User: The target is a Se/S carrier protein-like domain-containing protein from Bacillota: MTLYIKVGSITNAQRSQRSLRQKGYKSIIKKLENPSPQDGCGYMVVVNTYTEEPISILIKEGIQIRGVERK

The starting antibody Fv is: VH: QVQLQQSGAEVKKPGESLKISCKGSGYNIFYSVTGWVRQMPGKGLEWMGIILELLSIIRYSPSFQGQVTISADKSISTAYMQWSSLKASDTAMYYCARSSNFNLYRLGLTEPGSDVIWGQGTMVTVSS VL: DIQMTQSPSTLSASVGDRVTITCRASQSIYSYLAWYQQKPGKAPKLLIYQASSLQSGVPSRFSGSESGTEFTLTISSLQPDDFATYYCQQGYSTPLTFGQGTKLEIK

Predicted complex (target, then binder):
Amino acid sequence: MTLYIKVGSITNAQRSQRSLRQKGYKSIIKKLENPSPQDGCGYMVVVNTYTEEPISILIKEGIQIRGVERK
Amino acid sequence: QVQLQQSGAEVKKPGESLKISCKGSGYNIFYSVTGWVRQMPGKGLEWMGIILELLSIIRYSPSFQGQVTISADKSISTAYMQWSSLKASDTAMYYCARSSNFNLYRLGLTEPGSDVIWGQGTMVTVSS
Amino acid sequence: DIQMTQSPSTLSASVGDRVTITCRASQSIYSYLAWYQQKPGKAPKLLIYQASSLQSGVPSRFSGSESGTEFTLTISSLQPDDFATYYCQQGYSTPLTFGQGTKLEIK
């Protein structure tokens, strides 16, 4: 599955990507397209994975997750 | 495949406690929004609240705040709804539902592209 | 809290008819509106999300539209399987309120 993890700032997205790489997960940073008024501008980290582990890694790093989409 | 399995029907008396369950299989409920919906006999759907244990979020409808407790147990992929003292007016069908996607600001079950699944319902009858 | 006013409460129609059910939100909810179908004794089934997006496996005779704070569910040619109660639900902010429902009776 592919996880799309909304993390807000570009700084949080870069931290997320680094933390995931240290745990063996490749990821892509994408800017939110057509965000809702509630979302505002922001970034997400995109990860191909068989598990939910990437989400847990980011939480342990203190990264505020604003949303998750699974595809 | 993703499924929600709810606990069986309950017949209780006023003043008794009750804890009903909603078990996710094919996924762990910890990582997803689980919502609870009440349907009184012959009535419409009422949103009761949600849990997203991953982020330590529990939200109640104002109508249900202080009336029930929503919780979850990650180790067995199960969400719960609990009454400390049932009333006859608690007689209803109770559904749980899960969304694959969530947004912190909306916490809704119908984010774009979501797979939304419903449990079969737990009928709770409280007779005085 | 966002109130959802659904109309009509009951609708009678014949097989083959075009039917519409409406919901009005008490404030802007953008496109965060879902439509559910519920048959007696069954859990609700999601038909439409994001006001107009058809859920996978739902027949194409179902469609949703929006204009401001008004939302419409349309069944283009009513089938016997469409006998049910329909609910809208806003998904914009908690509490995630439902409309009161529309019972669709065929005939």

Where do they meet?

Reply: Heavy CDR-H3 runs along the target's Ile65 to Arg70, mostly strand, and reaches Lys6 and the Ser36 to Asp39 loop, which the light chain also touches. CDR-H1 and CDR-H2 meet Glu52 and the helical Ile55, Ser56 and Ile59. Binder residues are labelled heavy or light and numbered sequentially along each chain; unlabelled residues are the target's.

All structures and outcomes here are computed, with no experiment to confirm them. Each trial is compared with the template, the best design so far.

User: What does heavy Tyr31Glu do to predicted affinity?

Reply: It lowers it. Heavy Tyr31, in CDR-H1, rests against Glu52 and Ile55, hydrogen-bonds to Ser56 and bonds to Arg70 through its backbone. Glutamate loses Ile55 and Ser56 and puts a negative charge beside Glu52. Losing the ring's fit probably hurts, and repulsion may add to it.

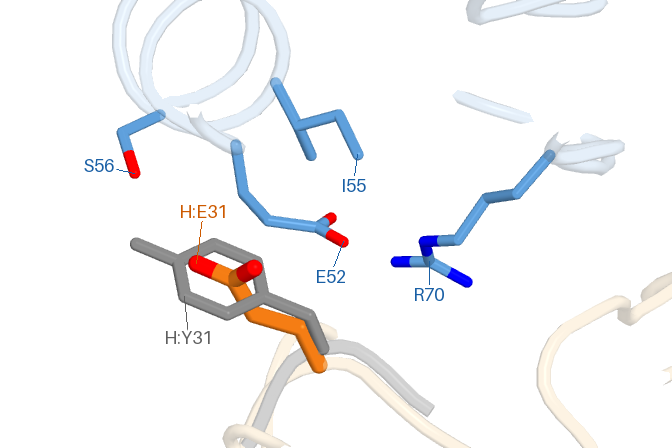
Heavy Tyr31Glu, old side chain gray and new orange, with the target's Glu52, Ile55, Ser56 and Arg70 in blue. In every panel, a dashed line is a polar contact in that particular model; the text goes by what most predictions agree on, which may be fewer bonds.

User: Does heavy Asn103Leu + Leu104Gln make a better binder?

Reply: No, a worse one is predicted. In CDR-H3, heavy 103 trades its hydrogen bond to Asp39 for contact with Lys6, while heavy 104 keeps its hold on Arg66. Heavy Tyr105 gains bonds to Ser36 and Asp39, but heavy Arg106 and light Tyr92 lose some of their contacts with that loop. Neither edit can be blamed alone.

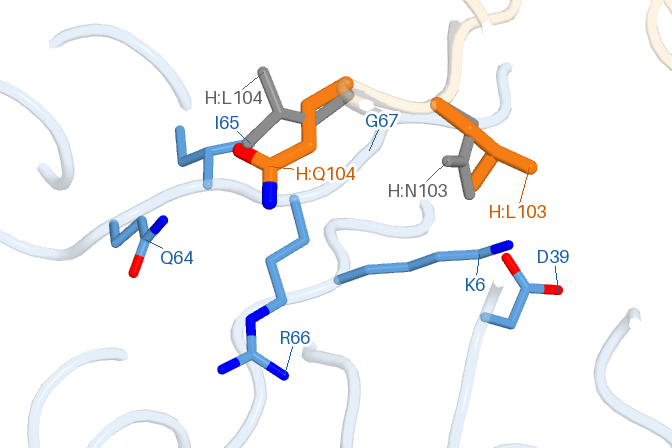
Heavy Asn103Leu + Leu104Gln with the target's Lys6, Asp39 and Arg66.

User: Is heavy Tyr31Leu favourable or unfavourable for binding?

Reply: Unfavourable, by prediction. Leucine keeps the Glu52 contact and the backbone bond to Arg70, but misses Ile55 and has no hydroxyl for Ser56. Hydrophobicity alone seems a poor substitute for tyrosine.

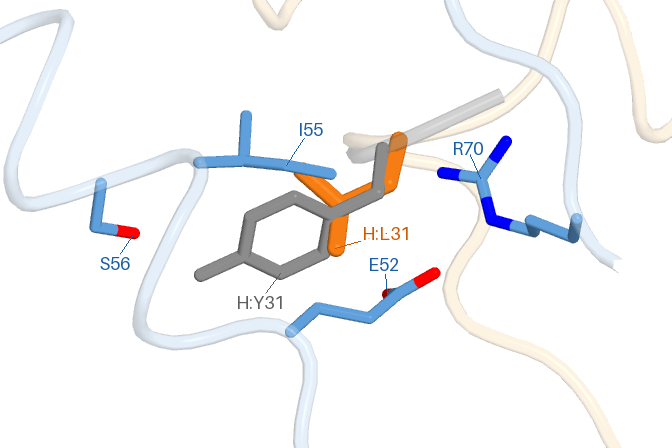
Heavy Tyr31Leu with the target's Glu52, Ile55, Ser56 and Arg70.

User: Would you expect heavy Tyr31Asn to loosen the hold on the target?

Reply: Yes, the modelled hold loosens. Asparagine hydrogen-bonds to Glu52 and keeps the backbone bond to Arg70, but leaves Ile55 and Ser56 untouched. A small amide apparently cannot replace a broad ring.

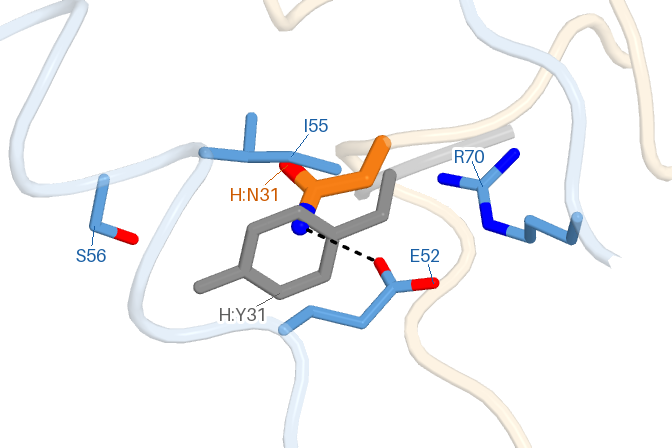
Heavy Tyr31Asn near the target's Glu52, Ile55, Ser56 and Arg70.

User: How does heavy Asn101Ile affect affinity?

Reply: Predicted affinity falls sharply. Heavy Asn101, in CDR-H3, lies against Glu69 and hydrogen-bonds to the Arg70 backbone. Isoleucine's side chain cannot make that bond, which may matter, but the complex is too uncertain for its new contacts to be read.

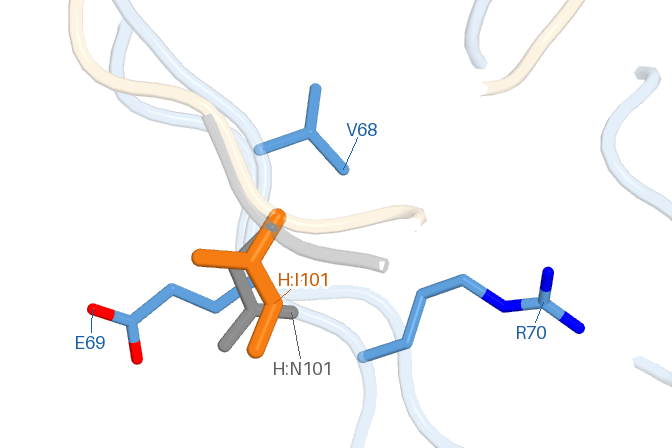
Heavy Asn101Ile with the target's Val68, Glu69 and Arg70.

User: Is the binder better with heavy Val33Leu + Glu53Pro?

Reply: Yes, it is predicted to be, and this becomes the template. Neither position, in CDR-H1 and CDR-H2 respectively, touches the target consistently before or after, so contacts don't explain the gain. A larger hydrophobic side chain and a rigid proline might settle the loops, but their effects cannot be separated.

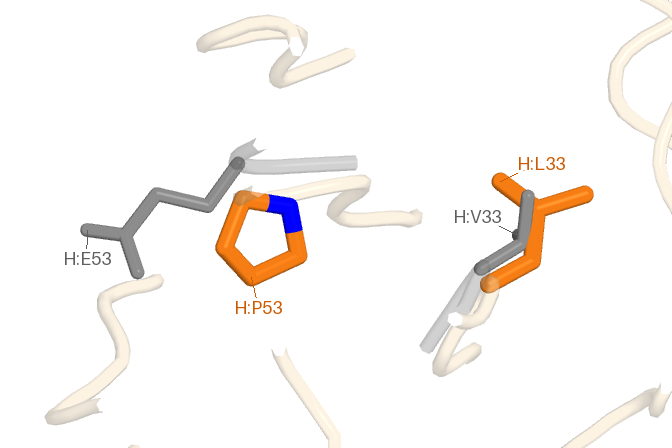
Heavy Val33Leu + Glu53Pro, with no target residue close enough to draw.

User: Does heavy Ser100Tyr favour binding or work against it?

Reply: It works against it in the prediction, so the template stays. This CDR-H3 position keeps its backbone bond to Arg70, and the new ring also leans on that residue. The added contact doesn't explain the decline; perhaps the bulk suits the loop poorly.

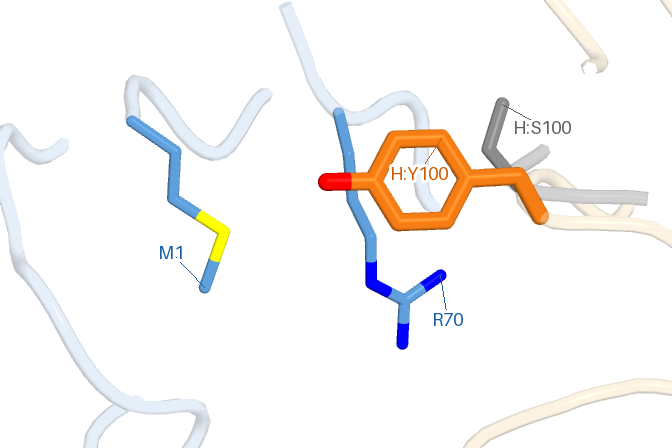
Heavy Ser100Tyr with the target's Met1 and Arg70.

User: Should heavy Asn101Asp + Asn103Gln loosen the grip?

Reply: Yes, the predicted grip is far looser. Heavy Asp101 keeps the Glu69 and Arg70 contacts, though it brings an acid next to Glu69. Heavy Gln103 leaves Asp39 to bond with Lys6 and Glu69. Heavy Arg106 moves away from Lys6, losing its Ser36 bond and the salt bridge to Asp39 it has in this template. Either edit, or both, could be responsible.

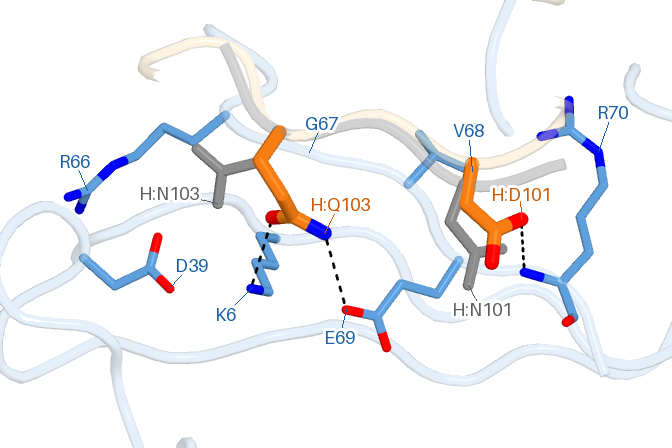
Heavy Asn101Asp + Asn103Gln with the target's Lys6, Asp39, Glu69 and Arg70.

User: What happens to affinity with heavy Arg106Lys?

Reply: It is predicted to drop steeply. Lysine at this CDR-H3 position keeps the Asp39 salt bridge but loses the hydrogen bonds to Ser36 and Gln38 and the packing against Gln38. Heavy Tyr105 also leaves Asp39, and light Tyr92 loses its backbone bond to Gln38. Arginine's flat, hydrogen-bonding guanidinium group seems to matter beyond its charge.

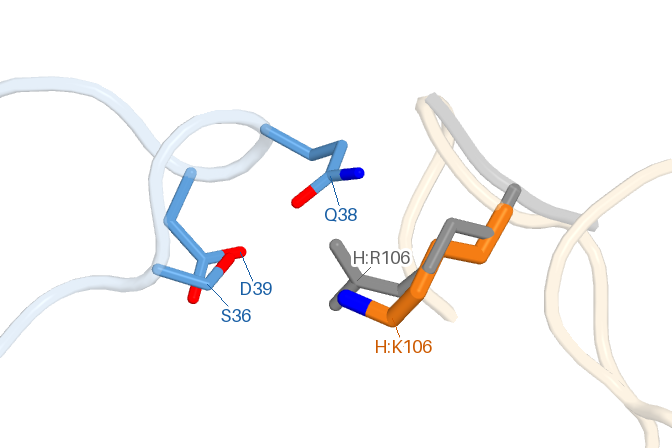
Heavy Arg106Lys with the target's Ser36, Gln38 and Asp39.

User: Does light Tyr30Phe improve the binder?

Reply: No, it is predicted to be about the same, and is not kept. Either ring at this CDR-L1 position sits against Pro37, so the hydroxyl appears dispensable.

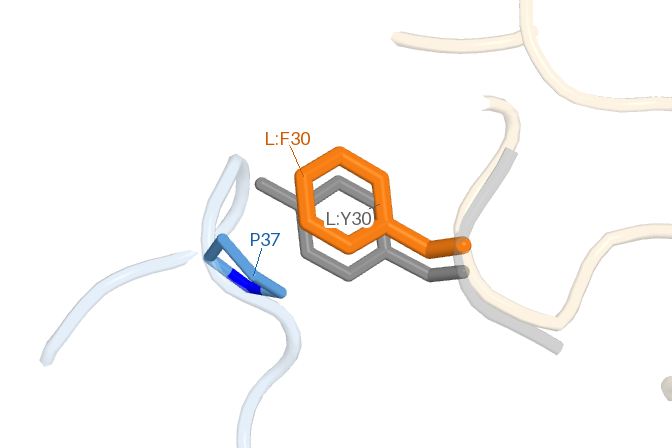
Light Tyr30Phe beside the target's Pro37.

User: Is light Tyr32Asp favourable for binding?

Reply: No, the prediction is unfavourable. Light Tyr32, also in CDR-L1, only grazes Ser36 and Gln38, and aspartate grazes just Gln38. Such faint contacts explain little; the ring may support neighbouring binder residues.

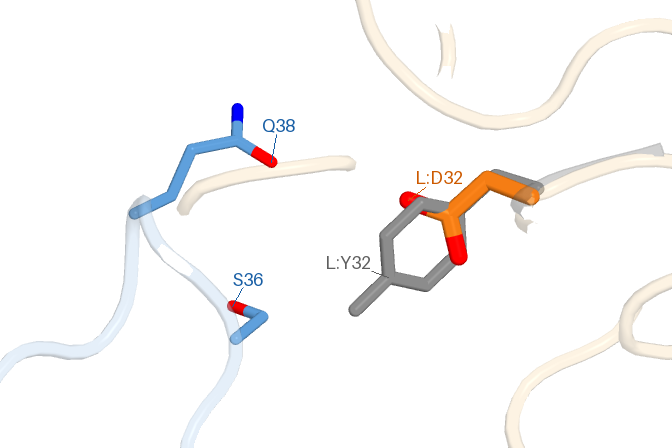
Light Tyr32Asp with the target's Ser36 and Gln38.

User: Would light Tyr30Ser weaken the hold?

Reply: No, the computed hold is about the same, and the template stands. Serine only brushes Pro37, so the ring's packing there seems to contribute little.

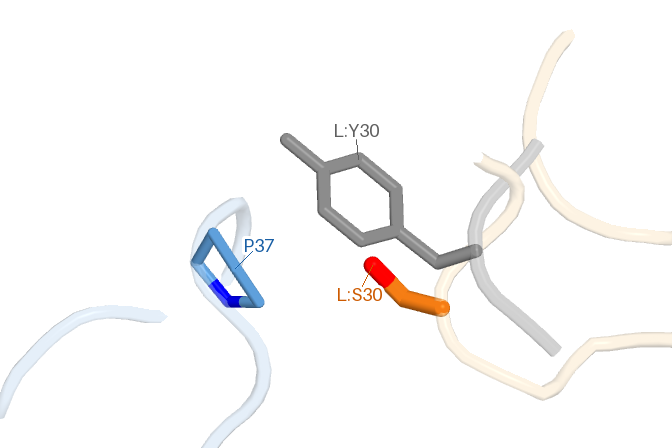
Light Tyr30Ser beside the target's Pro37.

User: What does heavy Tyr31Gln do to affinity?

Reply: It greatly reduces predicted affinity. Glutamine keeps the Glu52 contact and the backbone bond to Arg70 but loses the Ser56 bond; in this template the tyrosine already lacks its Ile55 contact. That seems a small change for so large a drop, so the ring's shape may count too.

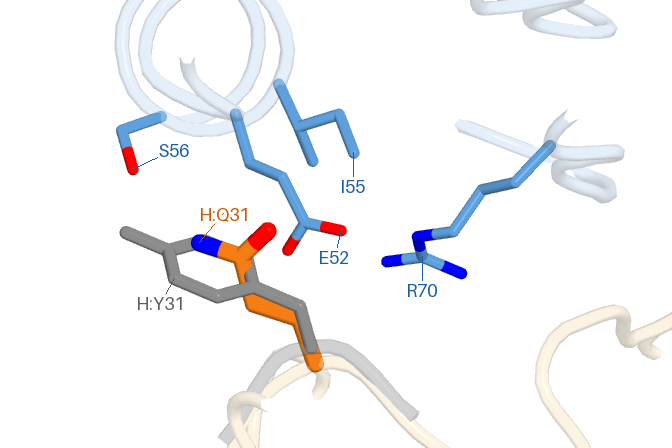
Heavy Tyr31Gln with the target's Glu52, Ile55, Ser56 and Arg70.

User: Does heavy Leu54Val give a better binder?

Reply: Yes, by prediction, and it joins the template. Valine in CDR-H2 covers Ile55 and Ile59 as leucine does, and heavy Tyr31 regains Ile55. The shorter side chain may suit this hydrophobic helix face while leaving room for the ring.

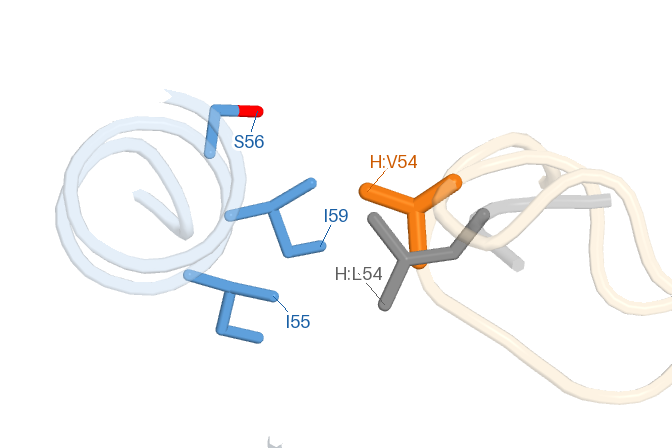
Heavy Leu54Val with the target's Ile55, Ser56 and Ile59.

User: Is heavy Tyr31Arg good or bad for binding?

Reply: Very bad, as modelled, so it is dropped. Yet arginine reproduces tyrosine's contacts with Glu52, Ile55, Ser56 and Arg70. Elsewhere, heavy Val54 loses Ile55 and heavy Ser100 settles against Arg70. These shifts hardly explain the size of the loss, which suggests that a flexible, charged chain cannot stand in for a rigid ring even with the same partners.

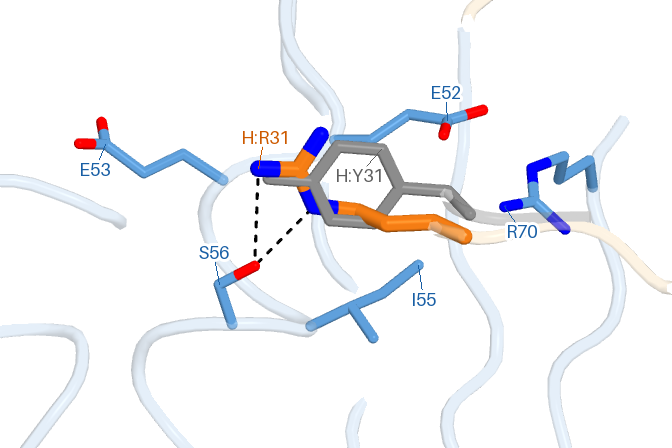
Heavy Tyr31Arg with the target's Glu52, Ile55, Ser56 and Arg70.

User: Do you expect heavy Leu104Val to loosen the hold?

Reply: No, the predicted hold tightens, and the edit enters the template. Valine keeps the backbone-to-backbone bond and the packing with Arg66, and heavy Tyr105 gains a hydrogen bond to that residue. Beta-branched side chains favour extended backbones, which may help CDR-H3 pair with the target strand.

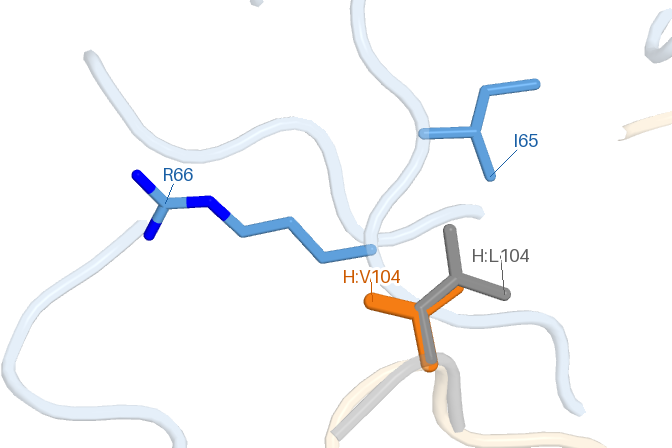
Heavy Leu104Val with the target's Ile65 and Arg66.

User: How does affinity respond to heavy Arg106Asn?

Reply: It falls in the prediction, so arginine stays. Asparagine still bonds to Gln38 and removes the like charge near Lys6, but loses the Ser36 bond and the packing against Gln38. Light Tyr32 picks up a bond to Ser36, apparently without compensating. As with lysine, arginine's broader engagement of this loop seems to be missed.

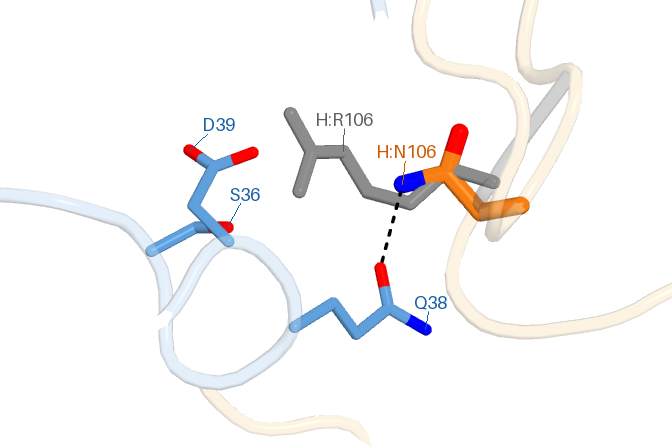
Heavy Arg106Asn with the target's Ser36, Gln38 and Asp39.

User: Does heavy Val54Gln + Asn101Ser make the binder better?

Reply: No, it is predicted to be far worse, and is not kept. Heavy Gln54 still meets Ile55 and Ile59, now setting a polar group against hydrophobic ones. Heavy Ser101 keeps the bond to the Arg70 backbone but loses Glu69. Heavy Tyr31 lets go of Ile55 and Ser56, while heavy Tyr27 reaches Glu52 and Arg70. The cost cannot be divided between the edits.

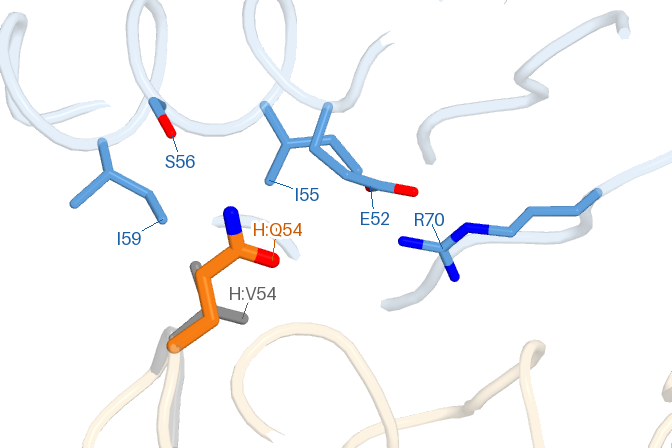
Heavy Val54Gln with the target's Glu52, Ile55, Ser56, Ile59 and Arg70.

User: Which design is best overall?

Reply: The one carrying heavy Val33Leu + Glu53Pro + Leu54Val + Leu104Val. It is predicted to bind far better than the start, with a confidently modelled interface.

Its sequence is: VH: QVQLQQSGAEVKKPGESLKISCKGSGYNIFYSLTGWVRQMPGKGLEWMGIILPVLSIIRYSPSFQGQVTISADKSISTAYMQWSSLKASDTAMYYCARSSNFNVYRLGLTEPGSDVIWGQGTMVTVSS VL: DIQMTQSPSTLSASVGDRVTITCRASQSIYSYLAWYQQKPGKAPKLLIYQASSLQSGVPSRFSGSESGTEFTLTISSLQPDDFATYYCQQGYSTPLTFGQGTKLEIK

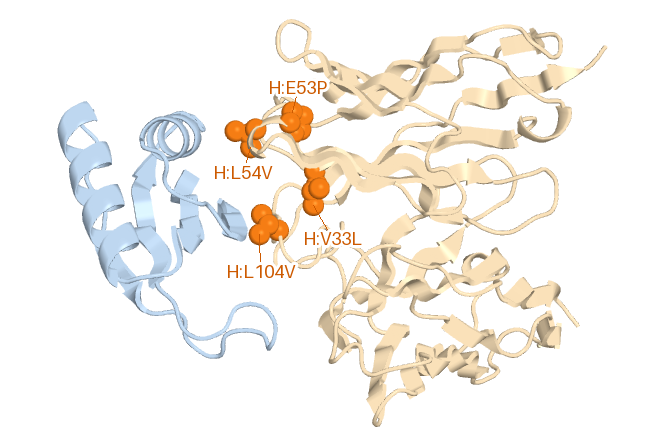
The final complex, target pale blue and binder pale orange, with side chains that differ from the start as orange spheres.

User: What does this target want from a binder?

Reply: Along the strand, the predictions favour a CDR-H3 that pairs its backbone with the target's, through heavy Phe102 at Val68 and heavy Val104 at Arg66. They favour compact valine at heavy 104, small serine at heavy 100, and asparagine at heavy 101 and 103, although heavy 103 is only changed alongside other edits.

At the helix, they favour tyrosine at heavy 31, spanning Glu52, Ile55 and Ser56, and hydrophobic cover for Ile55 and Ile59, with valine preferred to leucine at heavy 54. Heavy Leu55 and Phe102 add hydrophobic contacts but are never varied. Behind the interface, heavy Leu33 and Pro53 are favoured as a pair.

At the Ser36 to Asp39 loop, they favour arginine at heavy 106 despite nearby Lys6, and tyrosine over aspartate at light 32. Light 30 tolerates a ring or a small side chain.

The changes to avoid, on these predictions, are removing the ring at heavy 31, adding bulk at heavy 100, placing isoleucine at heavy 101, and treating lysine as equivalent to arginine at heavy 106.